# Side-chain preferences of a nanobody designed against a DUF465 protein

An arginine projects from a helix of the target, a DUF465 domain-containing protein from Acidithiobacillaceae, and hydrogen-bonds to the CDR3 backbone of the starting nanobody. All structures and binding effects described here are computational predictions, not experimental findings.

Target sequence: MNDTDRQARIHHLQNRRHALLQRREQRGAPVASIDMELNVVRSELQALYEVGRLQAPHRATQHGFPLQSRG

Starting nanobody: EVQLVESGGGLVKPGGSLRLSCAASGFTFSNYIMAWFRQAPGKEREFVSAIGILGVIVYARSVKGRFTISRDNAKNSLYLQMNSLRAEDTAVYYCAAWDVNYNSNSYESFQYWGQGTLVTVSS

Here is the predicted structure of the unmutated complex.
Amino acid sequence: MNDTDRQARIHHLQNRRHALLQRREQRGAPVASIDMELNVVRSELQALYEVGRLQAPHRATQHGFPLQSRG
Amino acid sequence: EVQLVESGGGLVKPGGSLRLSCAASGFTFSNYIMAWFRQAPGKEREFVSAIGILGVIVYARSVKGRFTISRDNAKNSLYLQMNSLRAEDTAVYYCAAWDVNYNSNSYESFQYWGQGTLVTVSS
Repeated sequence: MNDTDRQARIHHLQNRRHALLQRREQRGAPVASIDMELNVVRSELQALYEVGRLQAPHRATQHGFPLQSRG
Repeated sequence: EVQLVESGGGLVKPGGSLRLSCAASGFTFSNYIMAWFRQAPGKEREFVSAIGILGVIVYARSVKGRFTISRDNAKNSLYLQMNSLRAEDTAVYYCAAWDVNYNSNSYESFQYWGQGTLVTVSS
């Protein structure tokens, strides 16, 4: 999974978590069902964050320019 | 067309085992959070287990230690191994899929559902 795809999924899951939390506060909300879905969202977010930590701890001394010259 | 088709349900005695399968088509299976839900007669549908895109697994407390969820992305298939079955596990079991990239005004995350497969645990 590349970083762009990972960040897009994080964004969507964060939005879904927000929507679930808002719904949970509404009168008559199915709290038990919402809490189980929140558990799924939080677990997936944790996994996506952990992938980012393993891939991106500023490893990088990135080199400057690509060597596009004559190959 | 998205399709989820469950199979493997049946009649089993208490303490027995069953393996449920869900065959998926019409979407990129590896990009979806997959789950099992169940519904006993006269009760609301309840969450059983989910498996995420990166393989993170969640179980309802009532099934943890007895049920094992798995997925095979090459076969577009979701599985539920059910062991040490009890009468209270009797229900129709549903496969469900969640496209995390789809923004919805509904509180329900899972957009696609199968028709269900009946599991009866009885003497």

That arginine is Arg16; residues are numbered sequentially along each chain, without an antibody numbering scheme. Each mutant is made from, and compared with, the best design so far, called the reference.

## The surface around target Val40 and Glu44

The first mutant changes isoleucine 33 to methionine in CDR1, where the isoleucine rests against target Val40 and Glu44. This is expected to reduce affinity sharply. No reliable binding pose emerges, so it is only an inference that the site prefers a compact, branched side chain to a long, flexible one.

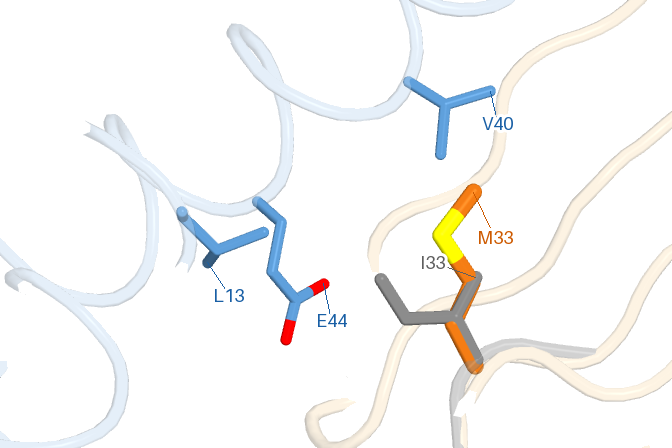
Isoleucine 33 to methionine, overlaid on the earlier pose near target Leu13, Val40 and Glu44, with the old side chain gray, the new one orange and target residues blue. Dashes in these pictures mark polar contacts in a single prediction; a bond that most other predictions lack is treated as absent in the text.

In CDR2, changing leucine 54 to phenylalanine replaces a side chain that lies against target Ala47 and Leu48. Predicted affinity is essentially unchanged, and leucine stays. The ring keeps both contacts and also reaches target Met1 and Val51, but the wider coverage apparently adds little.

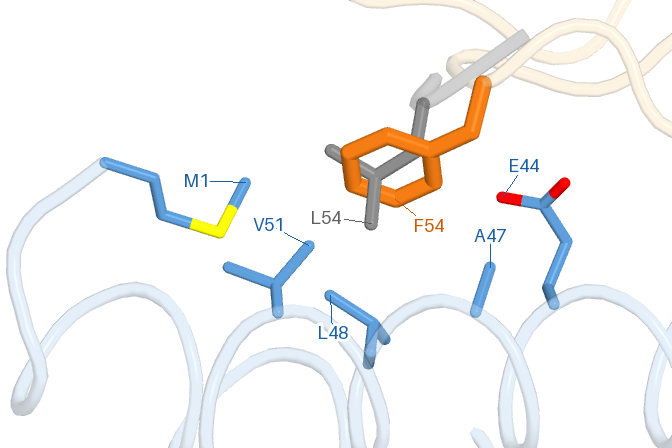
Leucine 54 to phenylalanine, with target Met1, Ala47, Leu48 and Val51.

The neighbouring change, isoleucine 53 to tryptophan, alters a residue that touches target Arg9 and hydrogen-bonds through its backbone to target Glu44. It is expected neither to help nor to hurt, and is not kept. Tryptophan contacts target Arg9 and Leu13, while binder Gly52 takes over the bond to Glu44, suggesting that the loop can adjust to extra bulk.

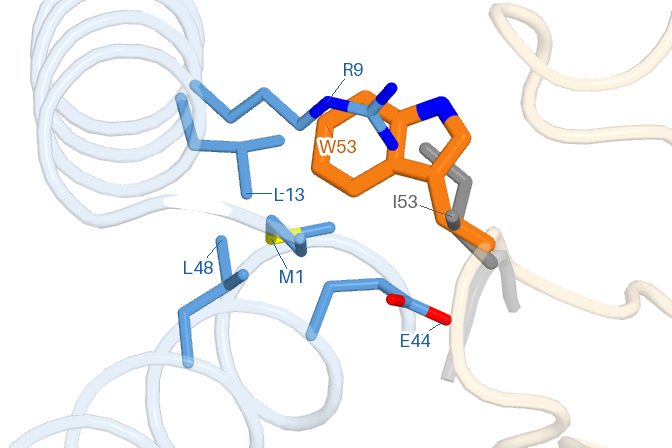
Isoleucine 53 to tryptophan, with target Arg9, Leu13 and Glu44.

The next mutant combines isoleucine 53 to arginine, beside target Arg9, with tryptophan 98 to phenylalanine in CDR3, where the indole meets target Leu13, Arg16 and Val41. The pair is expected to hurt greatly, and the nanobody cannot be placed with confidence. Repulsion between arginines or poorer filling by the smaller ring could be responsible.

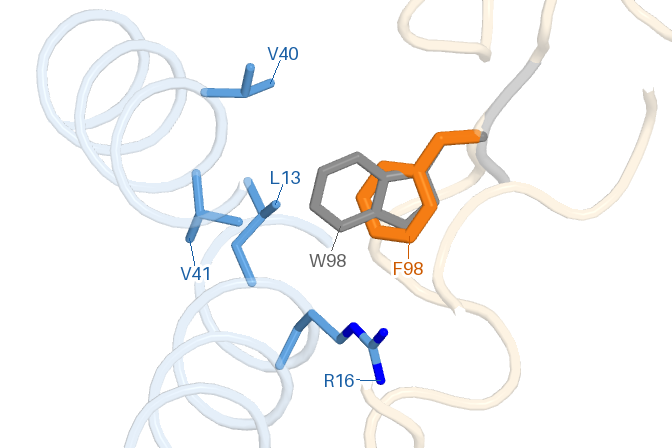
Tryptophan 98 to phenylalanine, overlaid on the earlier pose near target Leu13, Arg16, Val40 and Val41.

## CDR3 beside target Arg16, Arg23 and Glu37

Further along CDR3, tyrosine 107 to aspartate is paired with glutamate 108 to serine. Both original residues bond to target Arg16 through their backbones, and the tyrosine leans on target Arg23. Together the changes are expected to enhance affinity, and this mutant becomes the reference. Asp107 forms a salt bridge with Arg23 and touches target Pro30, while Ser108 only grazes the target. Binder Phe37 gains contact with target Met36, and binder Ala50 eases away from target Val40. The new charge pairing is a plausible source of the gain.

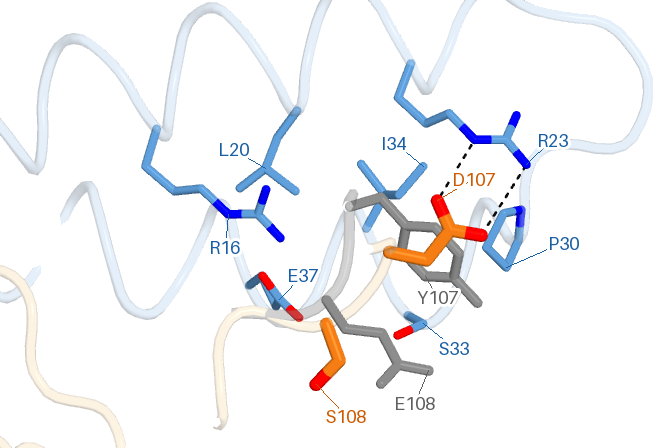
Tyrosine 107 to aspartate and glutamate 108 to serine, with target Arg16, Arg23, Pro30 and Glu37.

Changing aspartate 107 to tyrosine replaces the partner of target Arg23 and Pro30 while retaining binder Ser108. This reversal is expected to reduce affinity, so aspartate remains. Tyrosine recovers its former contacts with target Arg16 and Arg23, but these appear to be worth less than the salt bridge.

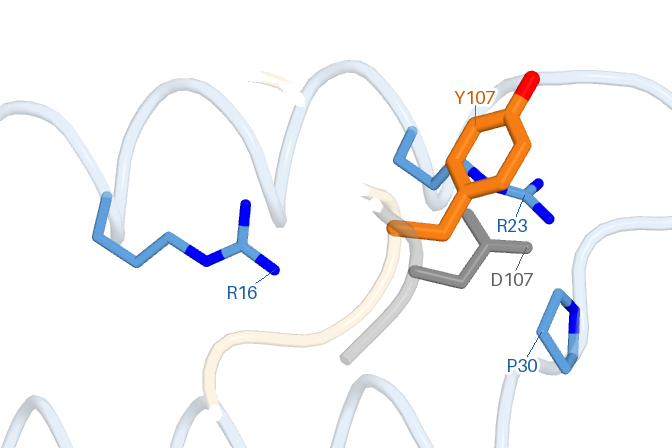
Aspartate 107 to tyrosine, with target Arg16, Arg23 and Pro30.

Serine 109 to tyrosine alters a residue that hydrogen-bonds to target Arg16 and Glu37, the latter through its backbone as well. A large reduction in affinity is expected, and no dependable pose is found. A hydroxyl at the end of a ring probably cannot substitute for one held close to the backbone.

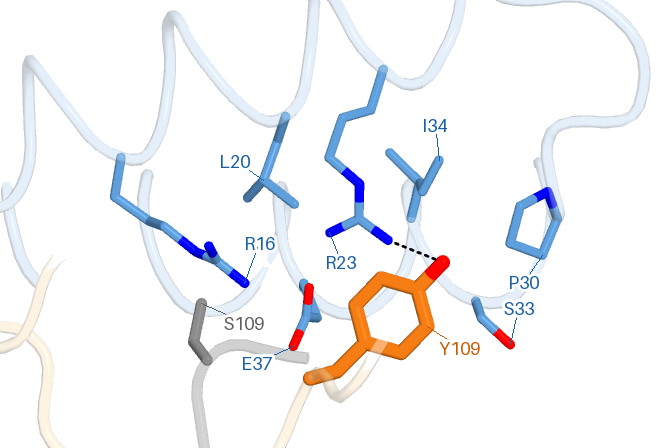
Serine 109 to tyrosine, with target Arg16, Ser33, Ile34 and Glu37.

## The helix bearing target Arg9 and His12

One mutant joins asparagine 31 to glutamate with asparagine 101 to glycine. Binder Asn31 hydrogen-bonds to target Arg9, and binder Asn101 sits against target His12. The combination is expected to hurt badly. Both new residues merely brush those partners, and glutamate forms no salt bridge despite its complementary charge. Either weakened contact might explain the loss.

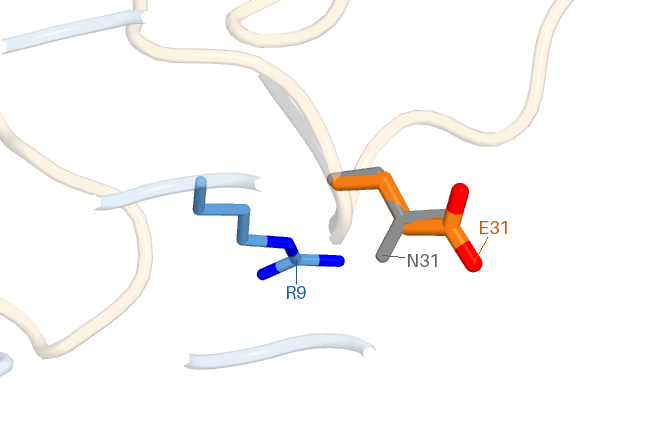
Asparagine 31 to glutamate, with target Arg9.

Asparagine 31 to serine again replaces the partner of target Arg9, this time alongside alanine 50 to glycine, where the methyl group lightly touches target Val40. Predicted affinity falls steeply, with no trustworthy pose. Serine may be too short for the hydrogen bond, or glycine may loosen the base of CDR2.

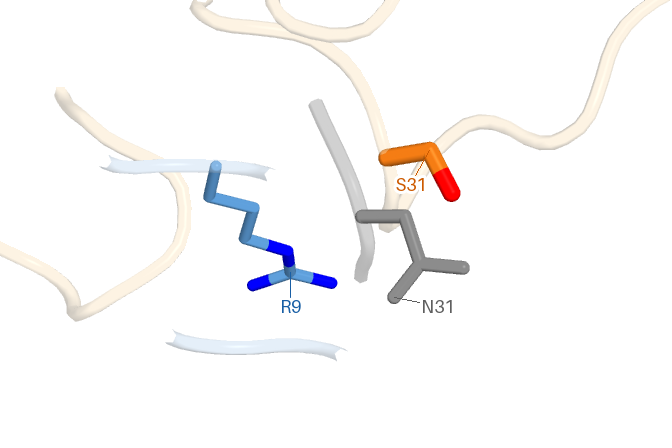
Asparagine 31 to serine, with target Arg9.

Asparagine 101 to tyrosine, made alone, enlarges the side chain resting on target His12. It is expected to enhance affinity and is carried forward. The ring lies along target Ala8, Arg9 and His12, and the tyrosine hydrogen-bonds to the side chain and backbone of target Asp5. Its length probably lets it span helical turns that asparagine cannot reach.

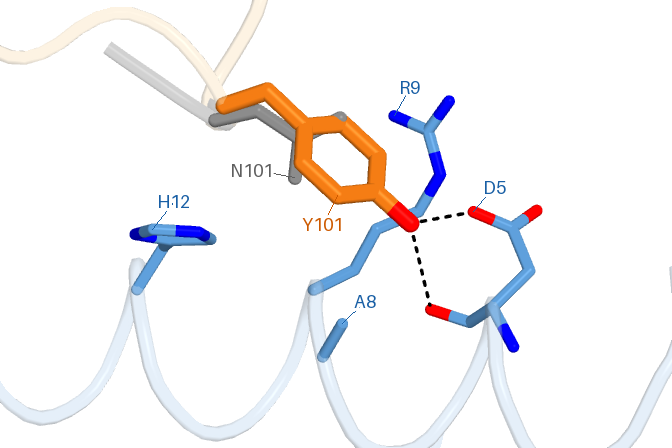
Asparagine 101 to tyrosine, with target Asp5, Ala8, Arg9 and His12.

Isoleucine 53 to valine is then combined with asparagine 103 to aspartate. In the reference, the isoleucine touches target Met1 and Arg9, while the asparagine scarcely meets target His12. This pair is expected to help, and both changes enter the reference. Val53 gives up those side-chain contacts but keeps the backbone bond to target Glu44, and Asp103 hydrogen-bonds to His12. The carboxylate may be the better partner for histidine, although neither change is tested alone.

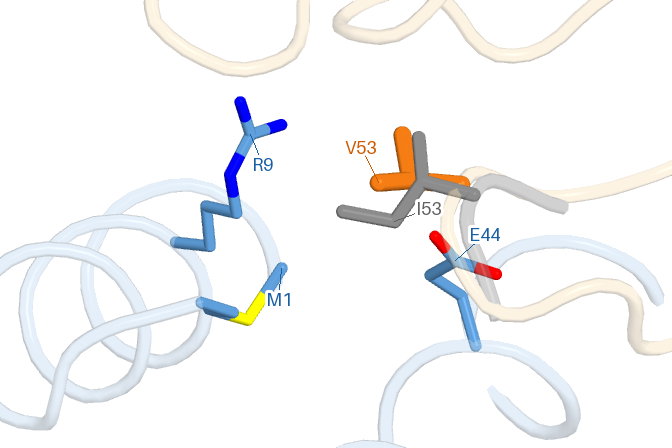
Isoleucine 53 to valine, with target Met1, Arg9 and Glu44.

## The CDR3 loop and the tip of CDR2

Aspartate 107 to tyrosine with serine 108 to glutamate restores the starting residues, replacing the salt-bridge partner of target Arg23 and a serine that skims target Arg16 and Glu37. Affinity is expected to be greatly reduced. Tyr107 makes only faint contact, and Glu108 none that persists. Hydrogen bonds to target Asp5, Arg9 and His12 also disappear, suggesting a disturbance that spreads across the interface.

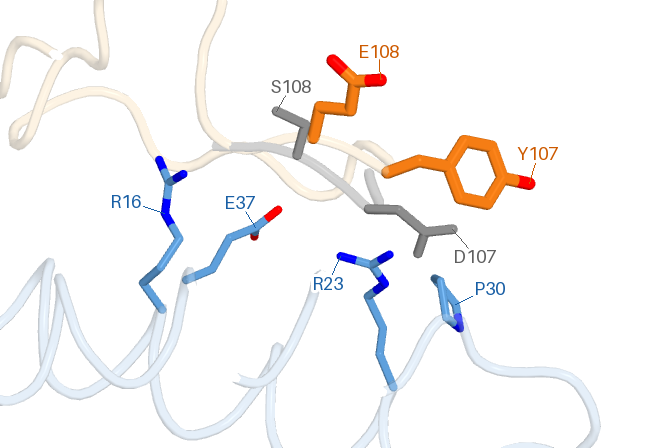
Aspartate 107 to tyrosine and serine 108 to glutamate, with target Arg16, Arg23, Pro30 and Glu37.

Serine 108 to lysine changes only that light contact with target Arg16 and Glu37. It is expected to hurt severely. Lysine hardly engages the target, and the binder loses both the Asp107 salt bridge and the Asp103 hydrogen bond. A long, charged side chain may unsettle the loop that positions them.

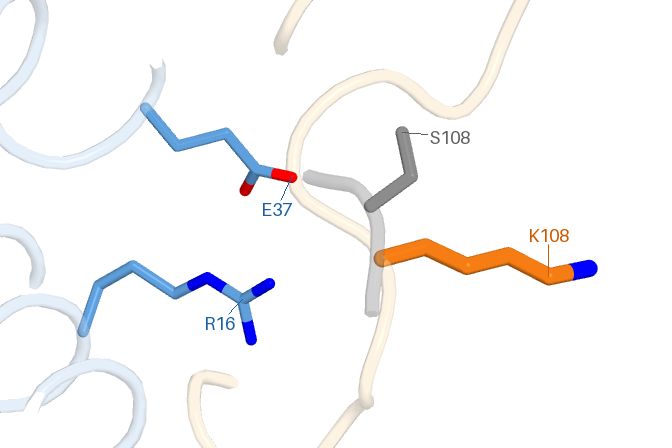
Serine 108 to lysine, with target Arg16 and Glu37.

Another mutant carries valine 100 to isoleucine and serine 109 to tryptophan. The valine contacts target Arg9 and Leu13, and the serine bonds to target Arg16 and Glu37. The changes are expected to reduce affinity substantially. Ile100 retains only Leu13, while Trp109 lies across target Met36, Glu37 and Val40 without serine's hydrogen bonds. Losing those bonds is a likely cause, consistent with the earlier tyrosine at 109, though Ile100 may contribute.

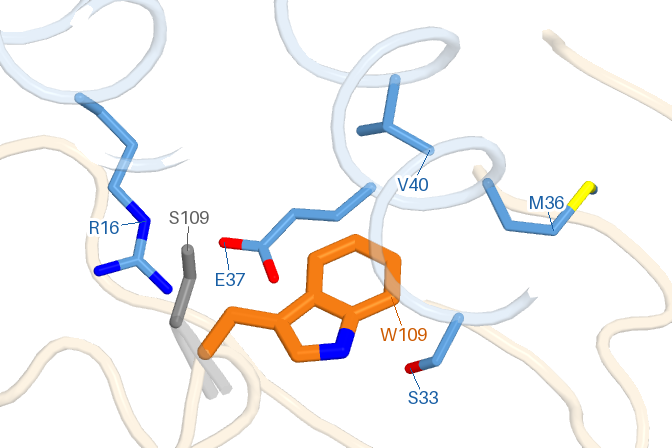
Serine 109 to tryptophan, with target Arg16, Met36, Glu37 and Val40.

Leucine 54 to tyrosine comes with serine 104 to glycine; the leucine rests on target Met1, Ala47 and Leu48, and the serine's backbone bonds to target Arg16. A steep drop in affinity is predicted. Tyr54 keeps the packing and adds a hydrogen bond to target Arg9, but binder Asn31 and Asp103 lose their bonds, and Gly104 scarcely reaches Arg16. Glycine may make CDR3 too flexible, or tyrosine may draw Arg9 away from Asn31.

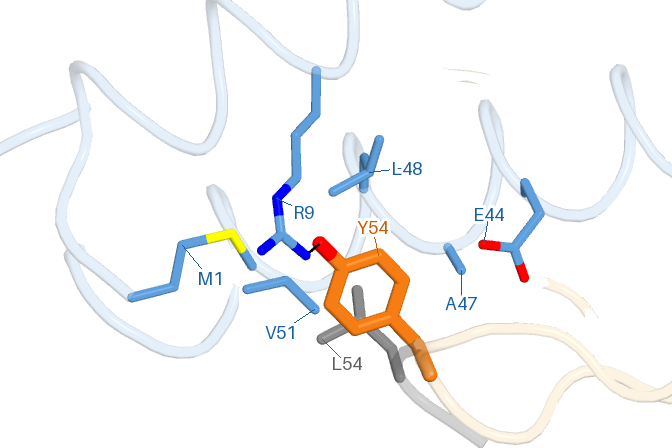
Leucine 54 to tyrosine, with target Met1, Arg9, Ala47 and Leu48.

Serine 106 to glycine trims another residue whose backbone bonds to target Arg16. Affinity is expected to stay about the same, and the reference stands. Glycine preserves the bond, which suggests that the side chain matters little here.

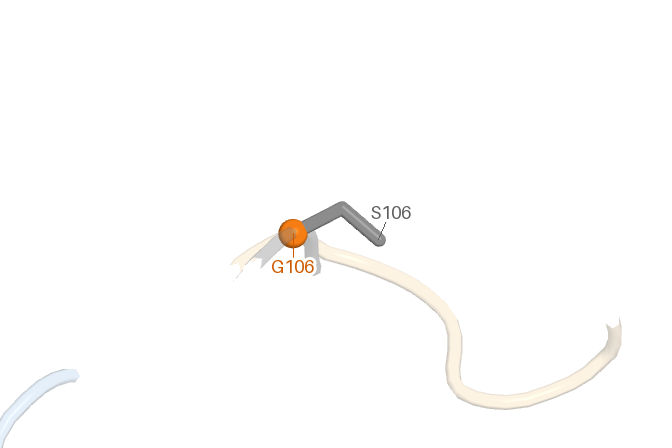
Serine 106 to glycine, with no target residue near enough to be drawn.

Serine 108 to glutamate places an acid where serine lightly meets target Arg16 and Glu37. This is expected to hurt greatly. Glutamate's own contacts remain faint and do not explain the result, although binder Asp103 loses its bond to target His12. Since both charges fare poorly at 108, size or loop shape probably matters more than the sign of the charge.

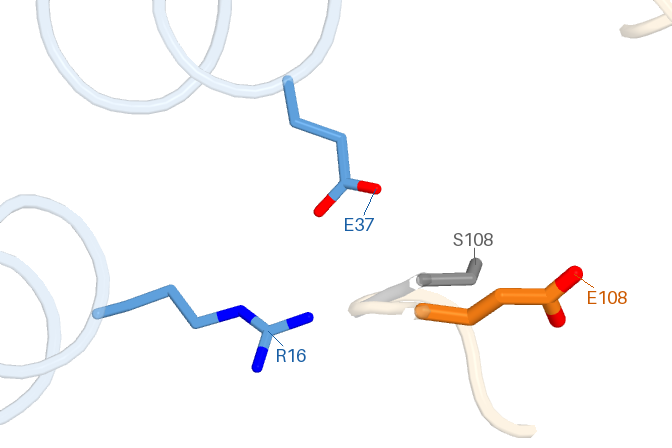
Serine 108 to glutamate, with target Arg16 and Glu37.

## The interface as a whole

The best design carries isoleucine 53 to valine, asparagine 101 to tyrosine, asparagine 103 to aspartate, tyrosine 107 to aspartate and glutamate 108 to serine. Together these are expected to enhance affinity greatly over the start, and the interface is predicted with confidence.

Final nanobody: EVQLVESGGGLVKPGGSLRLSCAASGFTFSNYIMAWFRQAPGKEREFVSAIGVLGVIVYARSVKGRFTISRDNAKNSLYLQMNSLRAEDTAVYYCAAWDVYYDSNSDSSFQYWGQGTLVTVSS

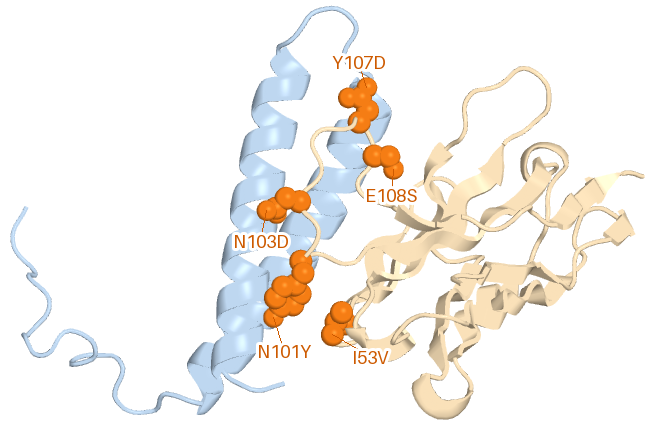
The whole final complex, with the target pale blue, the binder pale orange and side chains that differ from the start as orange spheres.

The predictions favor a hydrophobic centre, with binder Ile33, Phe47, Val58 and Trp98 gathered around target Val40, flanked by well-placed polar groups. In CDR3 they favor a tyrosine at 101 that reaches target Asp5, an aspartate at 107 paired with target Arg23, and a small hydroxyl side chain at 109 for target Arg16 and Glu37. Aspartate at 103, facing target His12, is supported only jointly with valine at 53. Backbone bonds from binder positions 104 and 106 hold target Arg16.

The binder tolerates tryptophan at 53, phenylalanine at 54 and glycine at 106 without predicted gain. The predictions disfavor methionine at 33, aromatic bulk at 109 and long, charged side chains at 108, where serine matters despite its slight contact. They also favor retaining binder Asn31, Trp98 and Ser104, although the evidence for these comes only from paired changes.